# Mutating a nanobody against a cyanobacterial coiled-coil protein

The target was a coiled coil domain-containing protein from Cyanobacteriota, possibly a single domain of it. The site lay on two helical stretches, one near each end of the chain, where aromatic and aliphatic side chains sat among charged ones.

Target sequence: MTLQNEKRQVYQDKVKAQLDKFNAQIDEMKAKANQAKADTALEYNNKLEEIYTKRDAAQAKLEELQKASEQAWGEMQVGFEKAWKELNTAFESAVAKLK

Starting nanobody (VHH): QVQLQESGGGLVQSGGSLRLSCAASRNIFHFPEVGWYRQAPGNQRELVASINFVDITEYVDSVKGRFTISRDIAENTVYLQMNSLNPEDTAVYYCKGRDIEGDSIVDYWGKGTQVTVSS

Modelled complex:
Amino acid sequence: MTLQNEKRQVYQDKVKAQLDKFNAQIDEMKAKANQAKADTALEYNNKLEEIYTKRDAAQAKLEELQKASEQAWGEMQVGFEKAWKELNTAFESAVAKLK
Amino acid sequence: QVQLQESGGGLVQSGGSLRLSCAASRNIFHFPEVGWYRQAPGNQRELVASINFVDITEYVDSVKGRFTISRDIAENTVYLQMNSLNPEDTAVYYCKGRDIEGDSIVDYWGKGTQVTVSS
Repeated sequence: MTLQNEKRQVYQDKVKAQLDKFNAQIDEMKAKANQAKADTALEYNNKLEEIYTKRDAAQAKLEELQKASEQAWGEMQVGFEKAWKELNTAFESAVAKLK
Repeated sequence: QVQLQESGGGLVQSGGSLRLSCAASRNIFHFPEVGWYRQAPGNQRELVASINFVDITEYVDSVKGRFTISRDIAENTVYLQMNSLNPEDTAVYYCKGRDIEGDSIVDYWGKGTQVTVSS
């Protein structure tokens, strides 16, 4: 494994760890939705659907990054970072609205 | 639009220490990368240290072991701790934030803070 491949693997591992942490936060939000009154539960579930969509997009981009050729890796990294920003924005919006 | 403001520069004796701060007008923890660059007279601006959104850091070889980049997400601030300073470290130090806005990469720069290391 080349030095460049080692650096790329470290990045991918750290990004995966951040997604795993985000998934745990989403599970907490789902648990709150399951315990909420009906109208509050509807708001939680609507926000969760948006978050799941963005999470799946970020996960798909991570998988593309893990499989990217050396030539394409930089473009895949930018694509993932865009998806990550969109996911984080959706989550922050959900937390703000459901407080 | 993000505004970056450096502080903490000044005159210091060789072997001394300074801590630079870069305060951001908005939340910067979503930025793919934030960093410090420096420019001495007659030279091109060069990377000194950077930190990305997953806390991976990079340093130019000449500052490794002496400089430490860090960030305080709650305060929207990036720091550069500079130890064991020598005259070759004399430069204007700039804070840079790299963001993705839509489909474009956007770089934000501070106005710079002077660091002068006397022998």

All structures were computed, so every effect on binding should be read as a prediction rather than a measurement. Nanobody residues are numbered sequentially, not by an antibody scheme. Each round mutated the nanobody and compared the result with the parent sequence, the best design up to that point.

## Round 1: I56F

I56F placed an aromatic ring in CDR2, where isoleucine had packed against target Y11 and K14. The predicted effect was strongly negative, and the parent sequence was kept. The variant could not be placed reliably on the target, perhaps because the larger, rigid ring did not fit there.

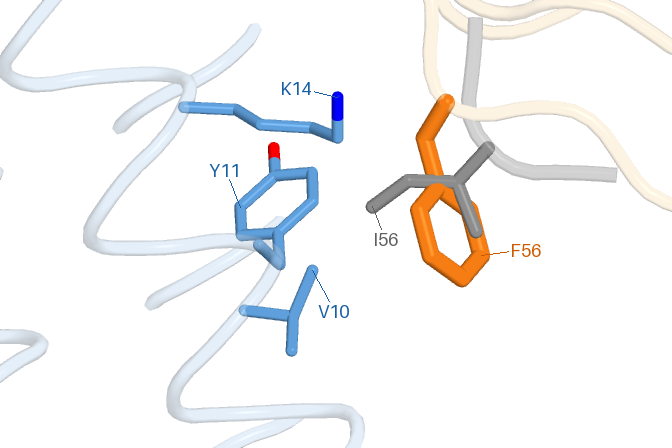
I56F beside target V10, Y11 and K14, with the old side chain gray, the new one orange and target residues blue. Throughout, dashed lines are the polar contacts of just the one model drawn; a bond that most other predictions lack is treated as absent in the text.

## Round 2: N27R, V54T, D103Y

N27 in CDR1 had grazed target E92, V54 in CDR2 had rested on target Y11, K14 and V15, and D103 in CDR3 had formed a salt bridge with target K82. Together the mutations had a negative predicted effect and were dropped. No dependable binding arrangement emerged. Losing a charge pair or putting a hydroxyl into a nonpolar contact could each have contributed.

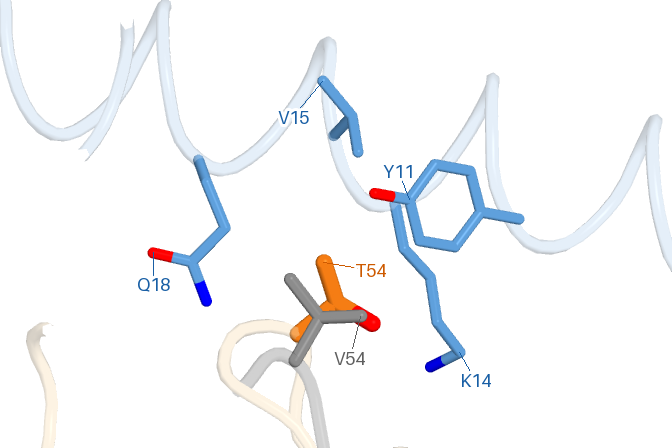
V54T with target Y11, K14, V15 and Q18.

## Round 3: I56L, I100L

Two isoleucines became leucines. I56 had lain against target Y11 and K14, while I100 in CDR3 had packed on target E81 and K82 and hydrogen-bonded through its backbone to K85. The predicted effect was negative, leaving the parent sequence in place, and the modeled complex was uncertain. Leucine is similarly hydrophobic but branches farther from the backbone, so shape may have mattered at either position.

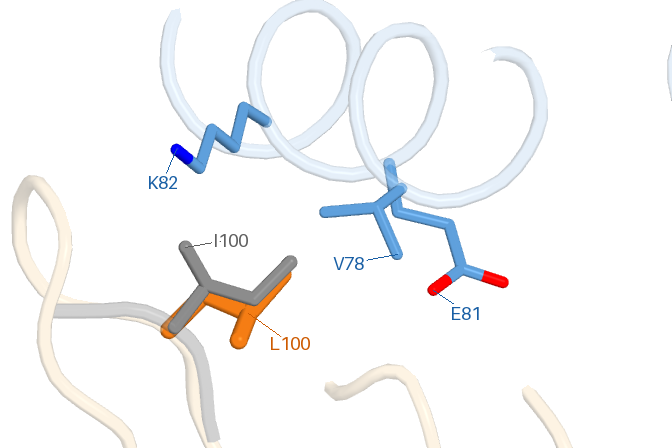
I100L with target V78, E81 and K82.

## Round 4: F29S, I105P

Neither F29 in CDR1 nor I105 in CDR3 had made steady contact with the target. Mutating both had a positive predicted effect, and the variant became the parent sequence. P105 packed against target V78 and S29 lightly touched target N88 and E92, although binder V54 lost its contact with target Y11. Proline may have stiffened CDR3, and serine may have suited the polar surface, but their contributions were not separated.

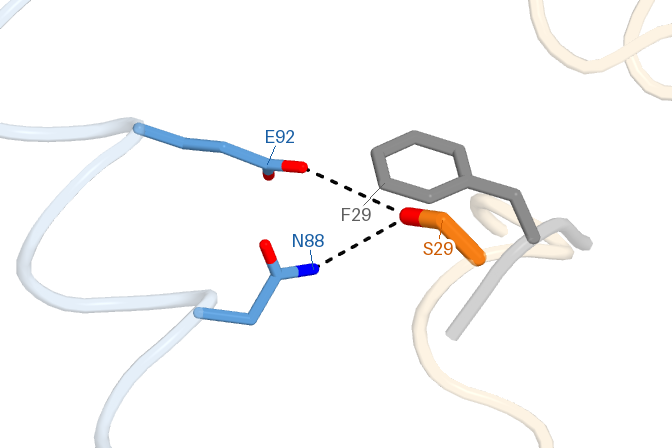
F29S with target N88 and E92.

## Round 5: F53M, V54K, G102R

F53 in CDR2 had bridged both helical stretches, touching target Y11, V15, F80, E81 and W84. V54 had contacted target K14 and V15, and G102 in CDR3 had brushed target K82. A large negative effect was predicted, so none of the mutations was retained. Without a trustworthy model of the complex, the cause remained open. The variant had given up a ring in an aromatic cluster and added two positive charges near target lysines.

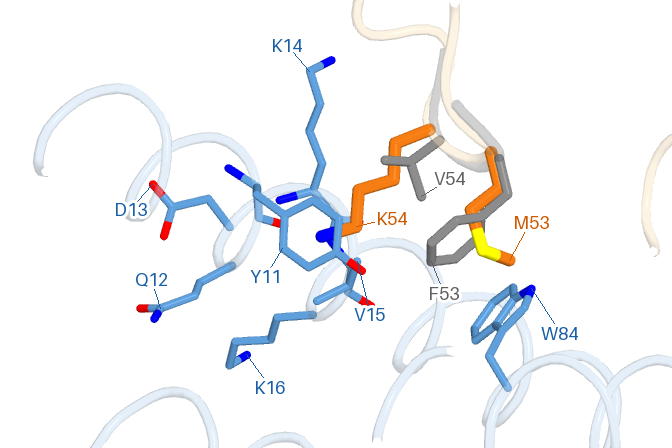
F53M and V54K, overlaid on the parent's pose, with target Y11, K14, V15 and W84.

## Round 6: P32R

P32 in CDR1 had packed against target E81. For its replacement by arginine the predicted effect was positive, and P32R was carried forward. R32 kept the packing and added a salt bridge to E81, while binder H30 lost its hydrogen bond and packing with target N88. The new charge pair was the likeliest source of the gain, since arginine can lay its aliphatic stem along a glutamate while engaging the carboxylate.

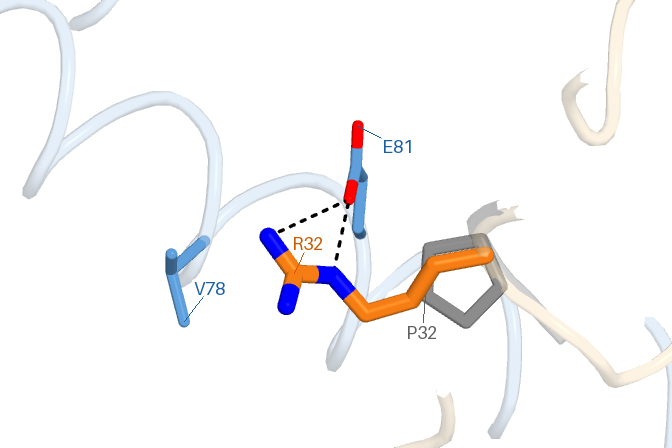
P32R with target V78 and E81.

## Round 7: R32Y, F53G, I56L

These mutations replaced the arginine paired with target E81, the phenylalanine among target Y11, V15, F80, E81 and W84, and the isoleucine on target Y11 and K14. Their combined predicted effect was negative, and the parent sequence stood.

Y32 still packed on E81 but formed no salt bridge, G53 only skimmed target Q18, and L56 lay against target V10 and Y11. Binder E58 gained contact with target K7. In CDR1, the parent's hydrogen bonds from N27 to target E92 and from S29 to target N88 disappeared, as did the close approach of R26 to target K85. The new contacts probably could not offset the missing ring and polar bonds.

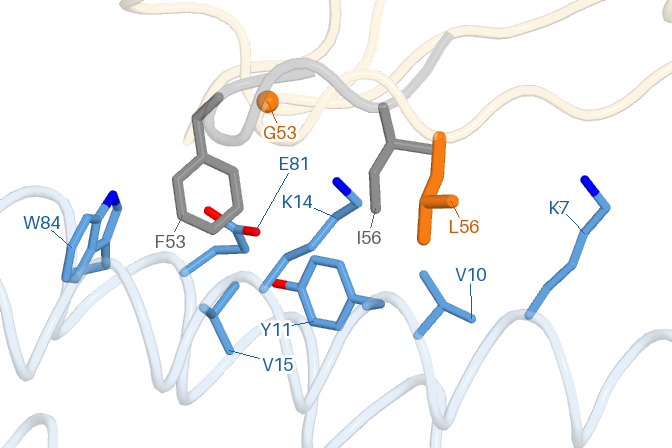
F53G and I56L with target K7, V10, Y11, K14, V15, E81 and W84.

## Round 8: R26H

R26 in CDR1 had sat close to target K85, a like charge. Substituting histidine had an essentially neutral predicted effect, and the parent sequence kept its arginine. H26 made no consistent target contact. The apparent repulsion may have cost little, as long, flexible side chains can often turn toward solvent.

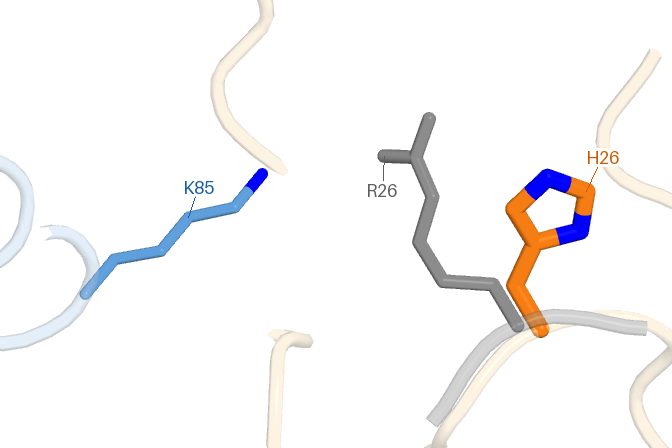
R26H with target K85.

## Round 9: F53K, D99E, D103T

F53 had occupied the patch around target Y11, F80 and W84, while D99 and D103 in CDR3 had formed salt bridges with target K85 and K82, respectively. The predicted effect proved sharply negative, and the variant was discarded. Its position on the target was unresolved. Plausible causes included a charge in the nonpolar patch, the loss of one acid and the lengthening of the other.

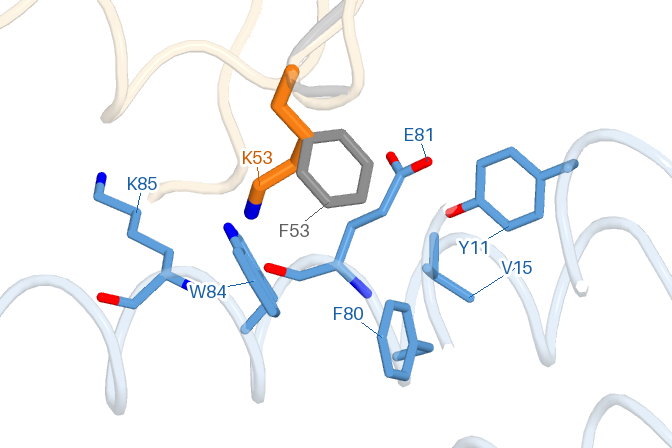
F53K, overlaid on the parent's pose, with target Y11, V15, F80, E81, W84 and K85.

## Round 10: D99N, G102A

D99 had paired with target K85, and G102 had made only glancing contact with target K82. These mutations gave a strongly negative predicted effect and were not adopted. No convincing complex was obtained. Asparagine keeps aspartate's shape without its charge, and alanine restricts backbone angles open to glycine, so either could have unsettled CDR3.

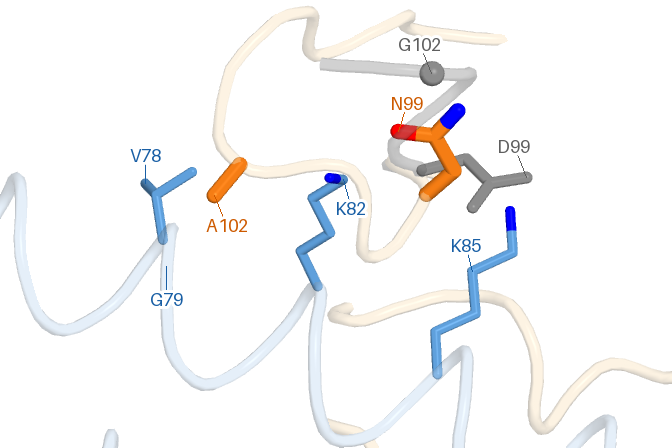
D99N and G102A, overlaid on the parent's pose, with target V78, G79, K82 and K85.

## Round 11: N52F

N52 in CDR2 had just reached target Y11. With phenylalanine there, the predicted effect was large and negative, so the parent sequence remained. The variant had no well-defined placement, and the old contact was too slight to explain this. A bulky ring may have disturbed the loop that presents binder F53.

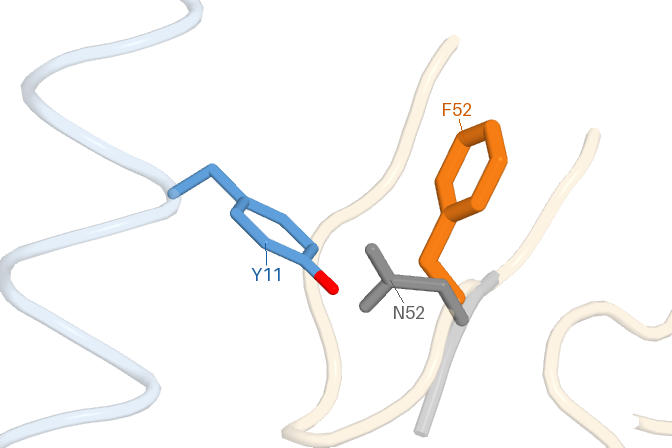
N52F, overlaid on the parent's pose, with target Y11.

## Round 12: S29E

In the parent sequence, S29 had hydrogen-bonded to target N88 and E92. Glutamate at this position had a negative predicted effect and was rejected. E29 made neither bond and lay near the like charge of E92. Exchanging a hydrogen-bond donor for a repelling carboxylate probably accounted for the decline.

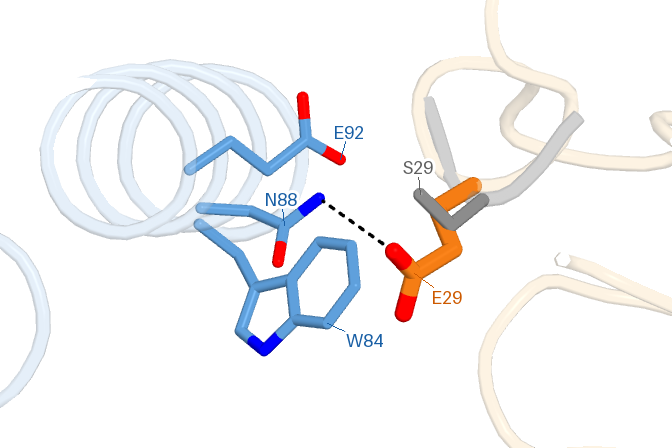
S29E with target W84, N88 and E92.

## Round 13: R32I, F53N, I100L

R32 had paired with target E81, and F53 had nestled among the target's aromatic residues. I100 had packed on target V78, E81 and K82, with its backbone bonded to K85. The predicted effect of replacing all three was heavily negative, and the parent sequence was unchanged. Modeling gave no reliable orientation. Removing a salt bridge and the central ring together may have left too little to anchor the nanobody.

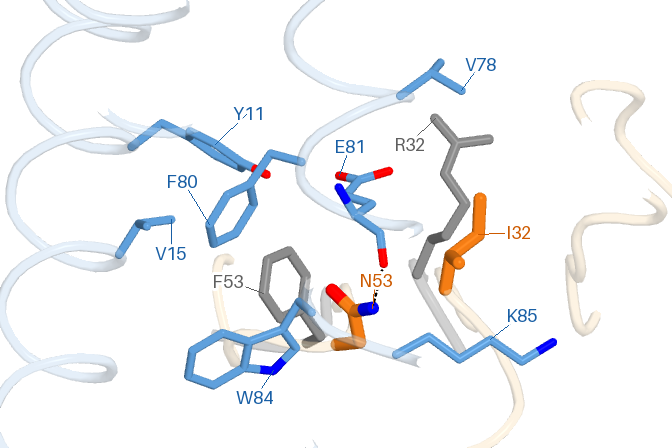
R32I and F53N with target Y11, V15, V78, F80, E81, W84 and K85.

## Round 14: N27K, V54K, I100D

N27 had hydrogen-bonded to target E92, V54 had lain on target K14 and V15, and I100 had covered target V78, E81 and K82. Introducing the three charges had a very negative predicted effect, and none was kept. The binding geometry was indeterminate. K54 near target K14, or D100 near target E81, could have replaced nonpolar packing with repulsion.

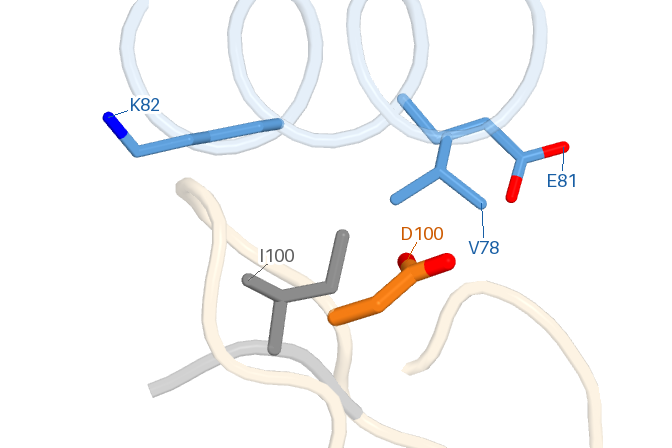
I100D, overlaid on the parent's pose, with target V78, E81 and K82.

## Round 15: R26E, I56S, I100L

R26 had been near target K85, I56 against target Y11 and K14, and I100 against target V78, E81 and K82. Here the predicted effect was strongly negative, so the parent sequence was retained. The complex could not be modeled with confidence. Any attraction between E26 and target K85 may have been outweighed by poorer packing at the two isoleucine positions.

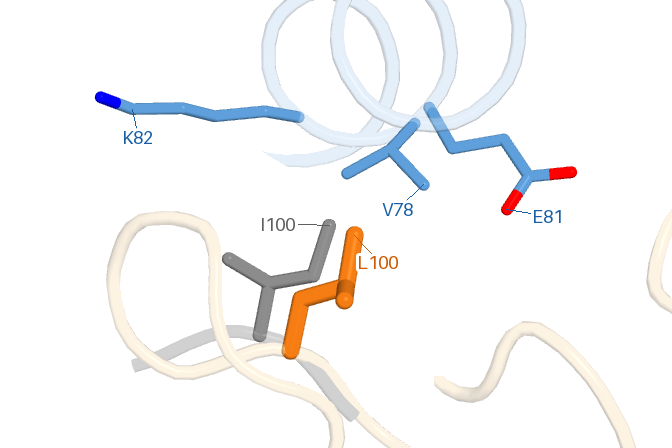
I100L with target V78, E81 and K82.

## Round 16: H30N, R98T, S104R

H30 in CDR1 had packed on and hydrogen-bonded to target E92, whereas R98 and S104 in CDR3 had lacked stable target contacts. A positive effect was predicted, and all three mutations entered the parent sequence.

N30 packed against target K85 and hydrogen-bonded to target N88 and T89. T98 made no steady contact, R104 grazed target V78, and binder I100 stopped packing on target E81. The compact amide of N30, able to donate and accept hydrogen bonds, offered a plausible explanation, although it was never tested alone.

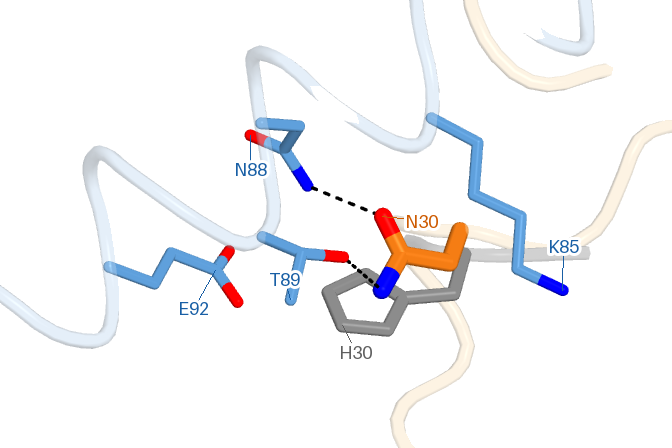
H30N with target K85, N88, T89 and E92.

## Round 17: N52Y

N52 had touched target Y11 only lightly. Tyrosine brought a negative predicted effect and was not carried forward. Y52 did pack against Y11, but neighboring binder F53 lost contact with target F80. As with N52F, a large ring may have displaced the loop, costing more than its own contact supplied.

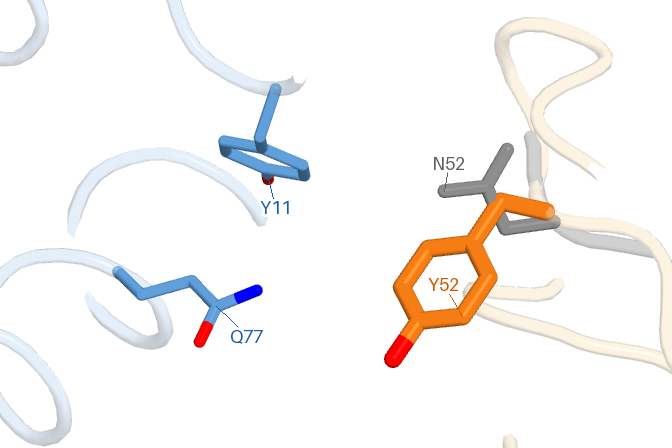
N52Y with target Y11 and Q77.

## The resulting design

The best design came from round 16 and carried F29S, H30N, P32R, R98T, S104R and I105P. It was predicted to be far better than the starting nanobody, though its modeled interface was only moderately confident.

Final sequence: QVQLQESGGGLVQSGGSLRLSCAASRNISNFREVGWYRQAPGNQRELVASINFVDITEYVDSVKGRFTISRDIAENTVYLQMNSLNPEDTAVYYCKGTDIEGDRPVDYWGKGTQVTVSS

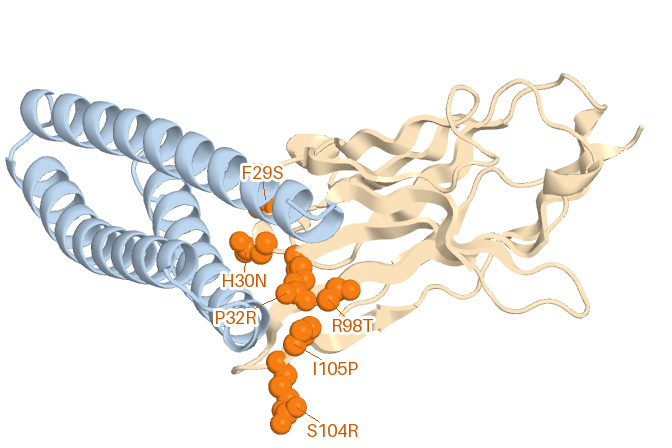
The final complex, with the target pale blue, the binder pale orange and side chains that differ from the start as orange spheres.

## What the predictions favored

The predictions favored a nonpolar CDR2 surface: binder F53 among target Y11, V15, F80, E81 and W84, with the β-branched V54 and I56 along target Y11, K14 and V15. Every variant replacing one of these fared worse, although only I56F was tested alone. In CDR3, binder I100 and P105 supplied further packing at target V78.

Around this packing, the favored design matched the target's charges. Binder R32 paired with target E81, the best-isolated gain, while binder D99, D103 and E58 met target K85, K82 and K7. Small, neutral polar residues suited target N88, T89 and E92, which received hydrogen bonds from binder N27, S29 and N30.

The predictions disfavored aromatic rings at binder position 52, phenylalanine at 56 and glutamate at 29. Less certainly, because the mutations came in groups, they argued against charges at 53, 54 or 100, and against removing the CDR3 acids that faced the target's lysines.